# Mutations in a nanobody designed against a Blastopirellula cupin domain protein

The target was a cupin domain protein from Blastopirellula.

Target sequence: MDIFNLDEVPAFTTKDSSEIRELLSHRNSAIRQQSLAEARIPIGRQTIAHYHKKTEEIYYITQGTAEMKIDGEVQSVTVGDAIAIPPGATHQITNTGAVELRLLCCCAPPYEDHDTVLLED

Starting nanobody (the binder), numbered sequentially along its chain: EVQLVESGGGLVQAGGSLGLSCSASGLTIRFMRMGWYRQAPGKQREFVARIAIEGVIEYADTVKGRFTISRDNAKNTVYLQMNSLKPEDTAVYYCSSVFWFLARYWGQGTLVTVSS

Every structure and binding outcome described here was predicted by computation, and none was measured.

## Trial 1: R33H

The binder's R33, in CDR1, formed salt bridges with the target's D113 and D121 and hydrogen bonds to the backbone of D113 and T116. The R33H variant was predicted to be far less able to bind the target, and the starting design was kept.

The mutant could not be placed reliably on the target, so its contacts were unknown. Histidine is shorter than arginine and mostly uncharged, and probably could not link the two aspartates.

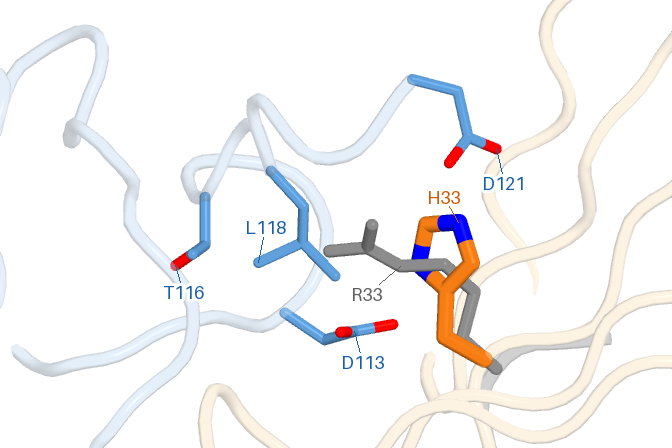
R33H with the target's D113, T116, L118 and D121, showing the old side chain in gray, the new one in orange and target residues in blue. Here and below, any dashes link polar atoms that lie close in one sampled model; the text goes by what most predictions agree on, which may be fewer bonds.

## Trial 2: V56F

The binder's V56, in CDR2, rested against the target's H114. V56F yielded a binder predicted to be about equivalent to the best design so far, and was not adopted.

Phenylalanine touched the same histidine and found no other partner. There seemed to be room for a ring here, but little to gain from one.

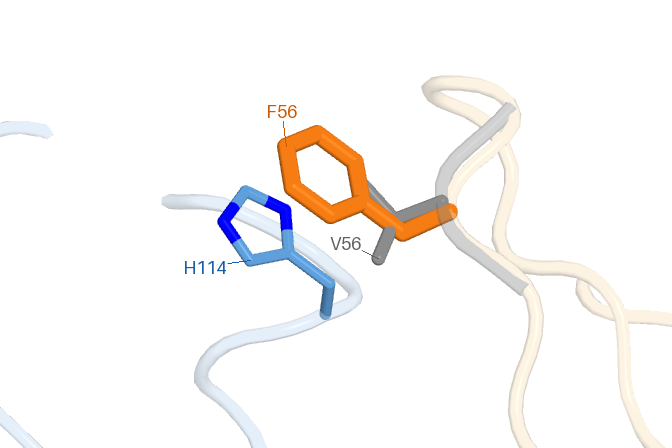
V56F beside the target's H114.

## Trial 3: R50Y

The binder's R50, in CDR2, made a salt bridge with the target's D121. With R50Y, binding was expected to stay roughly level, so the valued features of the starting design went unchallenged and R50 stayed.

Tyrosine only grazed the target's H114, and the binder's R33 also lost its bridge to D121. The contacts did not explain why losing both bridges cost so little.

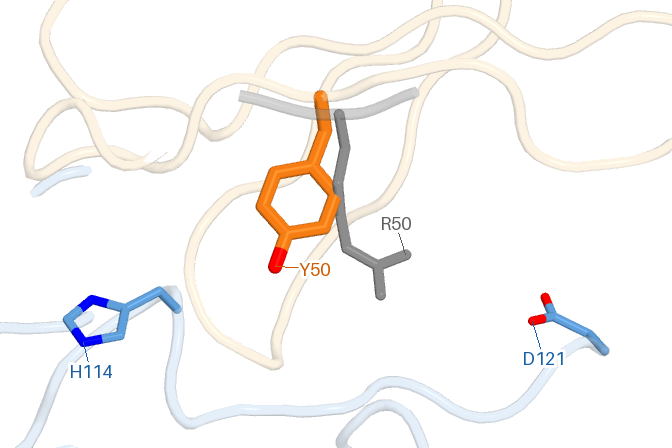
R50Y with the target's H114 and D121.

## Trial 4: E54K

The binder's E54, in CDR2, lay close to the like charges of the target's E112 and D113, while hydrogen bonding to H114 and to the backbone of D113 and H114. The E54K mutation compromised predicted affinity and was dropped.

Lysine paired with the target's E112 and hydrogen bonded to H26, but came near the positive R27 and gave up the glutamate's hydrogen bonds. The binder's R33 and A52 also lost interactions with D113. The original hydrogen bonds probably mattered more than the apparent charge mismatch.

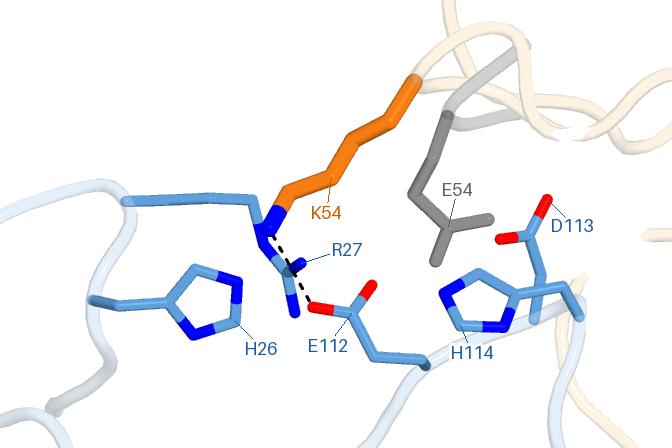
E54K among the target's H26, R27, E112, D113 and H114.

## Trial 5: L102P

The binder's L102, in CDR3, nestled against the target's T14, S18 and I20. When L102P was applied, predicted binding went down sharply, and leucine was retained.

No trustworthy arrangement of the complex emerged. Proline restricts the backbone and lacks an amide hydrogen, so it may have distorted CDR3 as well as removing the leucine's contacts.

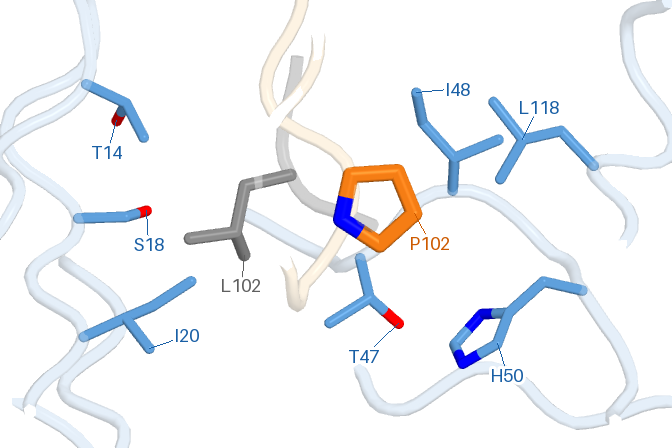
L102P with the target's T14, S18, I20, T47, I48, H50 and L118.

## Trial 6: F101Y

The binder's F101, in CDR3, sat among the target's I20, T47, H50 and Y111 and made a backbone-to-backbone hydrogen bond with I48. The F101Y variant was predicted to be about as able to bind as the best design so far, which stayed unchanged.

Tyrosine kept all of these interactions except the one with I20. Its hydroxyl gained no hydrogen bond to the target, which may be why it offered no advantage.

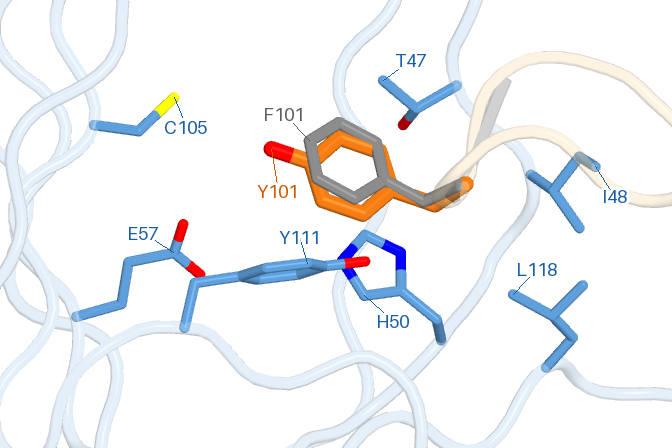
F101Y with the target's T47, I48, H50, E57, C105, Y111 and L118.

## Trial 7: F101A

Here the binder's F101 lost the ring that touched the target's I20, T47, H50 and Y111. F101A yielded a binder modelled as roughly equivalent to the best design so far, and was not carried forward.

Alanine still touched the target's H50 and preserved the backbone bond to I48. That bond may have held the loop in place, with the phenyl ring contributing less than its many neighbors suggested.

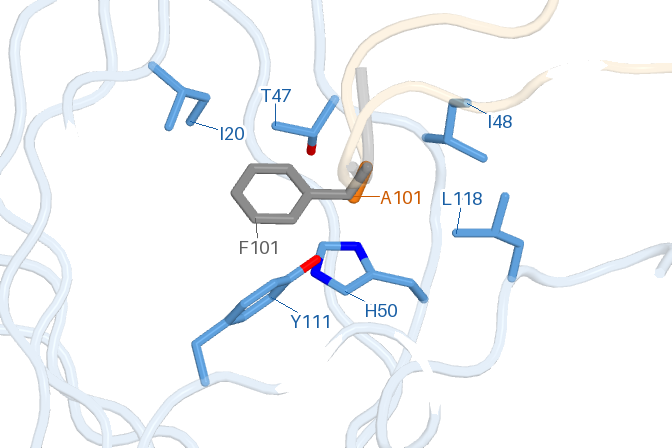
F101A with the target's I20, T47, I48, H50, Y111 and L118.

## Trial 8: R50L

Leucine replaced the binder's R50, the CDR2 arginine paired with the target's D121. With R50L, binding was expected to decrease, and the mutation was set aside.

Leucine made no consistent contact with the target. The missing salt bridge was unlikely to be the whole reason, since tyrosine had lacked it too. Perhaps the longer arginine and tyrosine, with their polar tips, suited this spot better than a purely hydrophobic side chain.

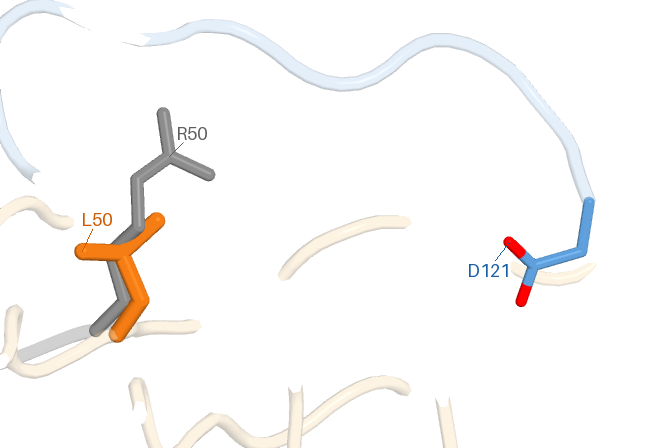
R50L near the target's D121.

## Trial 9: M32F

The binder's M32, in CDR1, had no lasting contact with the target. The M32F mutation boosted predicted affinity, and the variant became the best design so far.

The new ring met the target's F12, and the binder's L102 gained a contact with the target's E19. A rigid aromatic side chain probably covered F12 more effectively than the flexible methionine could.

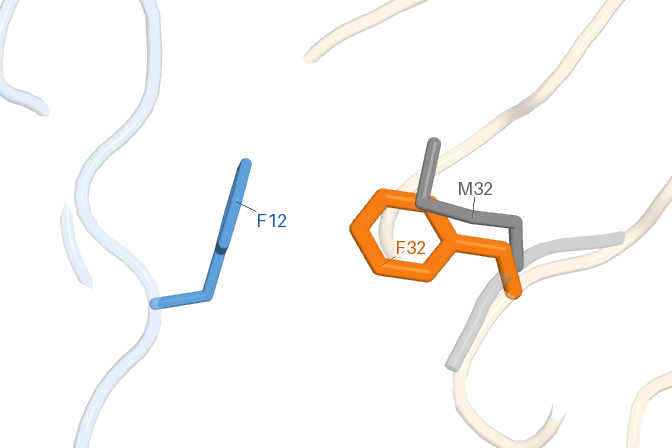
M32F beside the target's F12.

## Trial 10: A52Y

The binder's A52, in CDR2, touched the target's D113 and H114. When A52Y was added to M32F, predicted binding went up, and the double mutant became the best design so far.

Tyrosine had the same two partners as alanine. Its broad ring probably covered more of this short target helix, improving an existing contact.

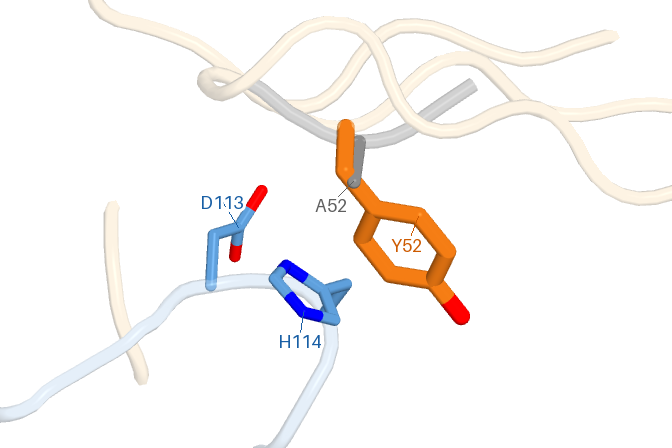
A52Y against the target's D113 and H114.

## Trial 11: Y105K

In the double mutant, the binder's Y105, in CDR3, touched the target's F12 and hydrogen bonded to the backbone of K15. The Y105K variant was predicted to be much less able to bind, and was discarded.

Lysine lost both interactions and put a positive charge near the target's K15. The binder's F31 replaced F32 against the target's F12, while W100 and A103 lost the target's E22 and T14, respectively. Repulsion probably compounded the loss of the tyrosine.

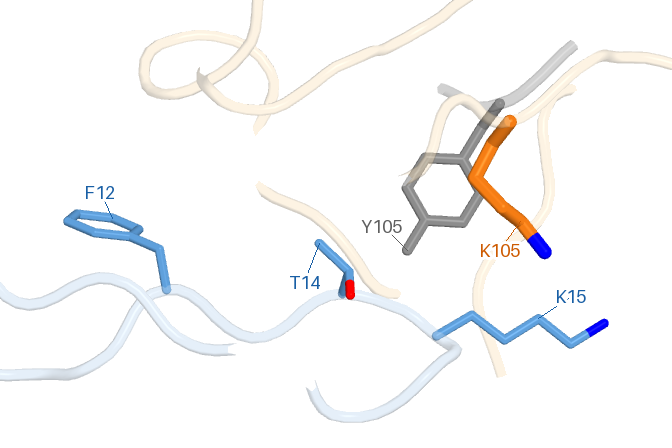
Y105K with the target's F12, T14 and K15.

## Trial 12: F32Y

This mutation added a hydroxyl to the binder's F32, which lay against the target's F12. F32Y yielded a binder predicted to be looser, so phenylalanine stayed.

Tyrosine made no stable target contact, and the binder's F31 met F12 instead. The binder's W100 and L102 also let go of the target's E22 and E19, respectively. The hydroxyl may have been too polar or too bulky for the space the phenyl ring occupied.

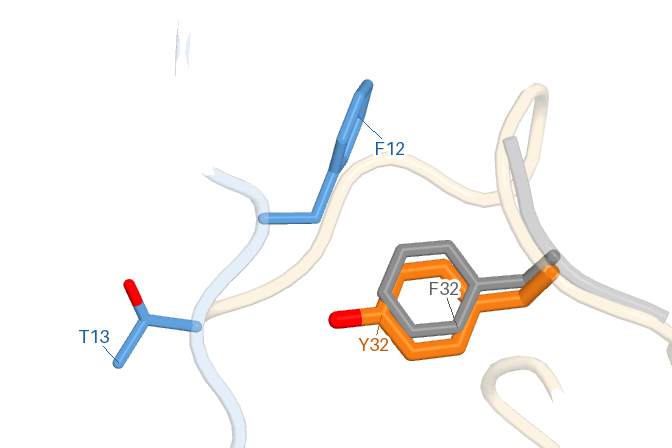
F32Y near the target's F12 and T13.

## Trial 13: Y105L

Leucine replaced the binder's Y105, which touched the target's F12 and bonded to the K15 backbone. With Y105L, binding was expected to decrease relative to the best design so far, which was kept.

Leucine leaned on the target's K15 but reproduced neither original interaction, and nearby contacts shifted much as they had with lysine. The two trials suggested that tyrosine's ring and hydrogen bond were useful, and that a positive charge carried an extra penalty.

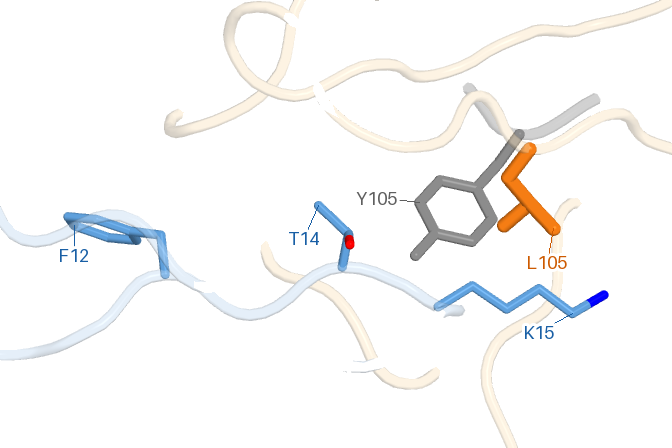
Y105L with the target's F12, T14 and K15.

## Trial 14: Y52S

The binder's Y52, in CDR2, lay against the target's D113 and H114. The Y52S mutation lowered predicted affinity and was not adopted.

Serine still touched both residues, but the binder's R50 lost its salt bridge to the target's D121. With alanine and serine both behind tyrosine, the ring's size seemed a likelier source of the benefit than its hydroxyl alone.

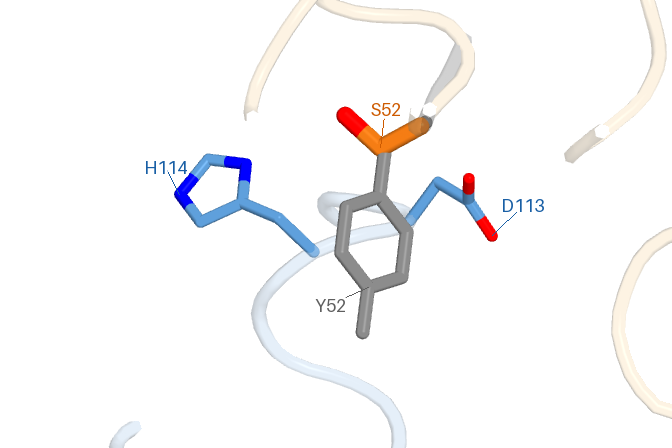
Y52S against the target's D113 and H114.

## Trial 15: F99R

The binder's F99, in CDR3, contacted the target's F12 and I20. When F99R was applied, predicted binding went down, and phenylalanine was retained.

Arginine reached the same residues but formed no salt bridge. The binder's F32 lost the target's F12, F101 lost I20, and A103 lost T14. An unpaired charge was probably a poor match for these hydrophobic neighbors.

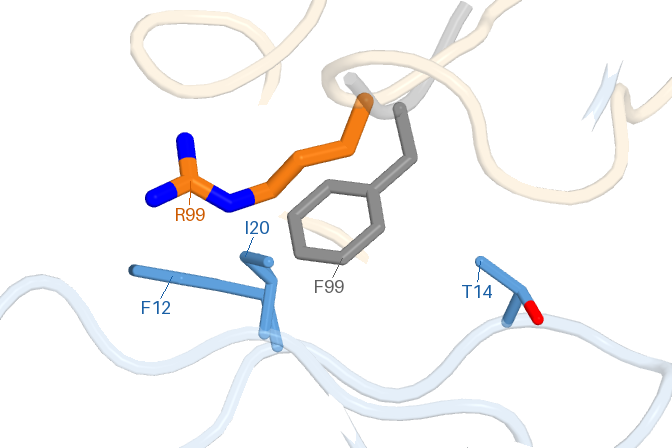
F99R with the target's F12, T14 and I20.

## Trial 16: F101W

The binder's F101 still sat among the target's I20, T47, H50 and Y111, with its backbone bonded to I48. The F101W variant was predicted to be better able to bind, and it became the best design so far, alongside M32F and A52Y.

Tryptophan kept the backbone bond and the contacts with I20, T47 and H50. It gave up Y111 but reached the target's strand residues A39 and C105, while the binder's L102 lost its contact with T14. The larger ring system probably filled space that alanine, phenylalanine and tyrosine had left open. A position that tolerated shrinking could thus still reward growth.

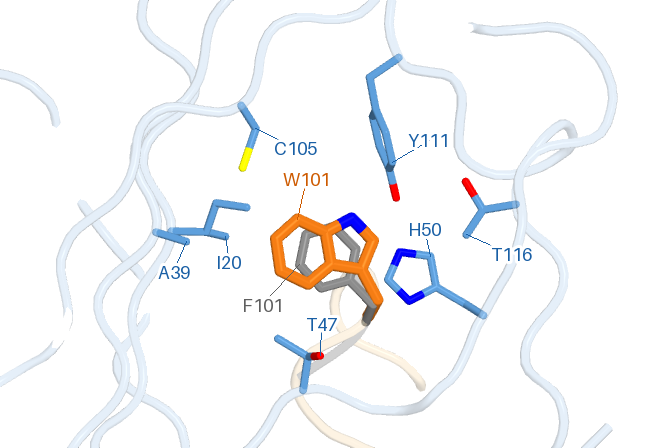
F101W among the target's I20, A39, T47, H50, C105, Y111 and T116.

## Trial 17: R104L

The binder's R104, in CDR3, formed a salt bridge with the target's D121. R104L yielded a binder predicted to be looser than the best design so far, and was dropped.

Leucine only brushed the target's I48 and E120, although the binder's framework residue Y37 gained a contact with D121. These touches apparently could not replace a charge pair at the target's acidic C-terminus.

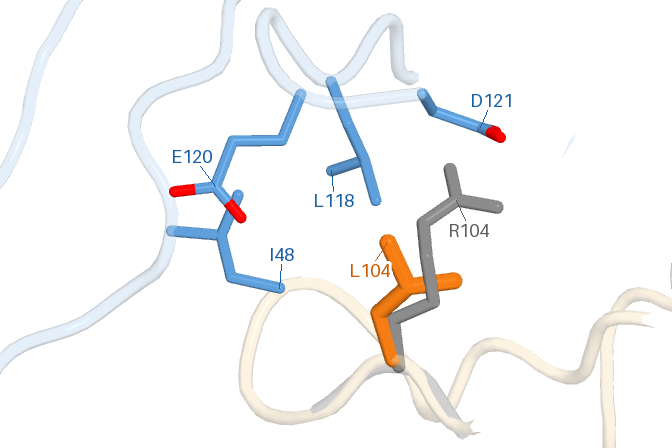
R104L with the target's I48, L118, E120 and D121.

## Trial 18: W100F

The binder's W100, in CDR3, spanned the target's I20, E22, A37 and Y111. With W100F, binding was expected to decrease, so tryptophan was kept.

Phenylalanine held on to I20 and Y111 and picked up F12, but no longer reached E22 or A37. The binder's V2 and F32 also lost the target's F12, which F31 now touched. The smaller ring probably filled the site less well and let its neighbors shift.

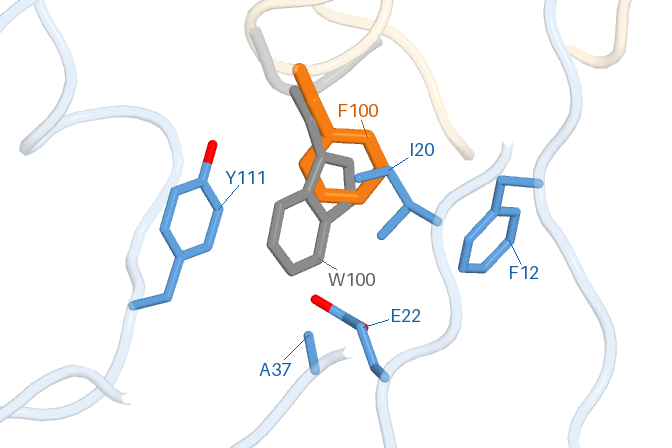
W100F with the target's F12, I20, E22, A37 and Y111.

## Trial 19: L102Y

The binder's L102 now lay along the target's S18, E19 and I20. The L102Y mutation severely compromised predicted affinity and was not carried forward.

Tyrosine kept those partners, reached the target's I41 and hydrogen bonded to the E19 backbone. However, the binder's V2 and Y105 lost the target's F12, and W100 lost E22. The bulky ring may have displaced the loop, though the contacts did not fully explain so large a decline.

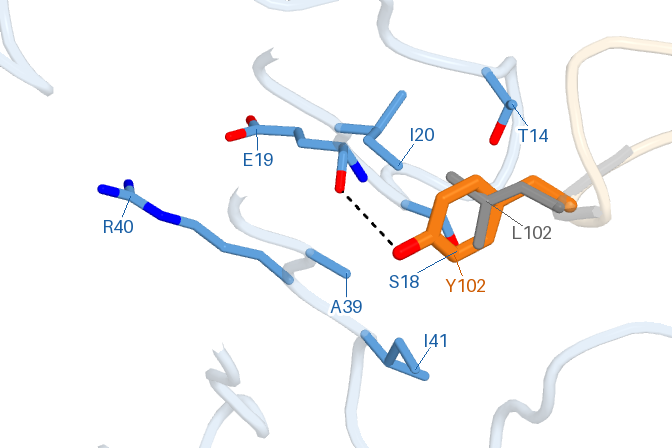
L102Y with the target's T14, S18, E19, I20, A39, R40 and I41.

## The best design

The best design combined M32F, A52Y and F101W. It was predicted to bind far better than the starting nanobody, and its interface was modelled with confidence.

Its sequence: EVQLVESGGGLVQAGGSLGLSCSASGLTIRFFRMGWYRQAPGKQREFVARIYIEGVIEYADTVKGRFTISRDNAKNTVYLQMNSLKPEDTAVYYCSSVFWWLARYWGQGTLVTVSS

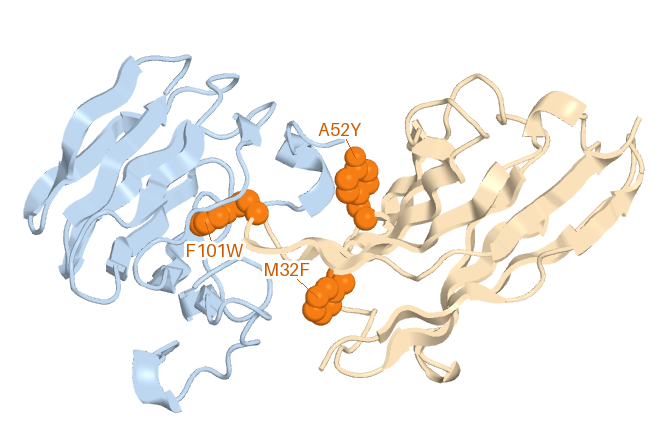
The whole final complex, with the target in pale blue, the binder in pale orange and the side chains that differ from the start as orange spheres.

## What this target wants from a binder

The predictions favored large aromatic side chains against the target's strands, with the binder's W100 reaching I20, E22 and A37, and W101 reaching I20, A39 and C105. Every residue tried at binder position 101 kept the backbone bond to the target's I48. Next door, position 102 did much better with leucine than with proline or tyrosine.

Around the target's F12, the predictions favored phenylalanine at binder positions 32 and 99 and tyrosine at 105, which also bonded to the target's K15 backbone. A hydroxyl at 32, leucine at 105 and positive charges at 99 or 105 were all disfavored.

The target's acidic D113 and D121 were best served in the models by the binder's R33, with R104 also pairing with D121. Binder position 50 accepted arginine or tyrosine, but fared worse with leucine. Against the target's D113 and H114, the predictions favored tyrosine at binder position 52 and the hydrogen-bonding glutamate at 54, while enlarging V56 brought no gain.

Overall, the predictions favored adding aromatic surface where there was room, and avoiding mutations that gained a local contact while disturbing the interactions around it.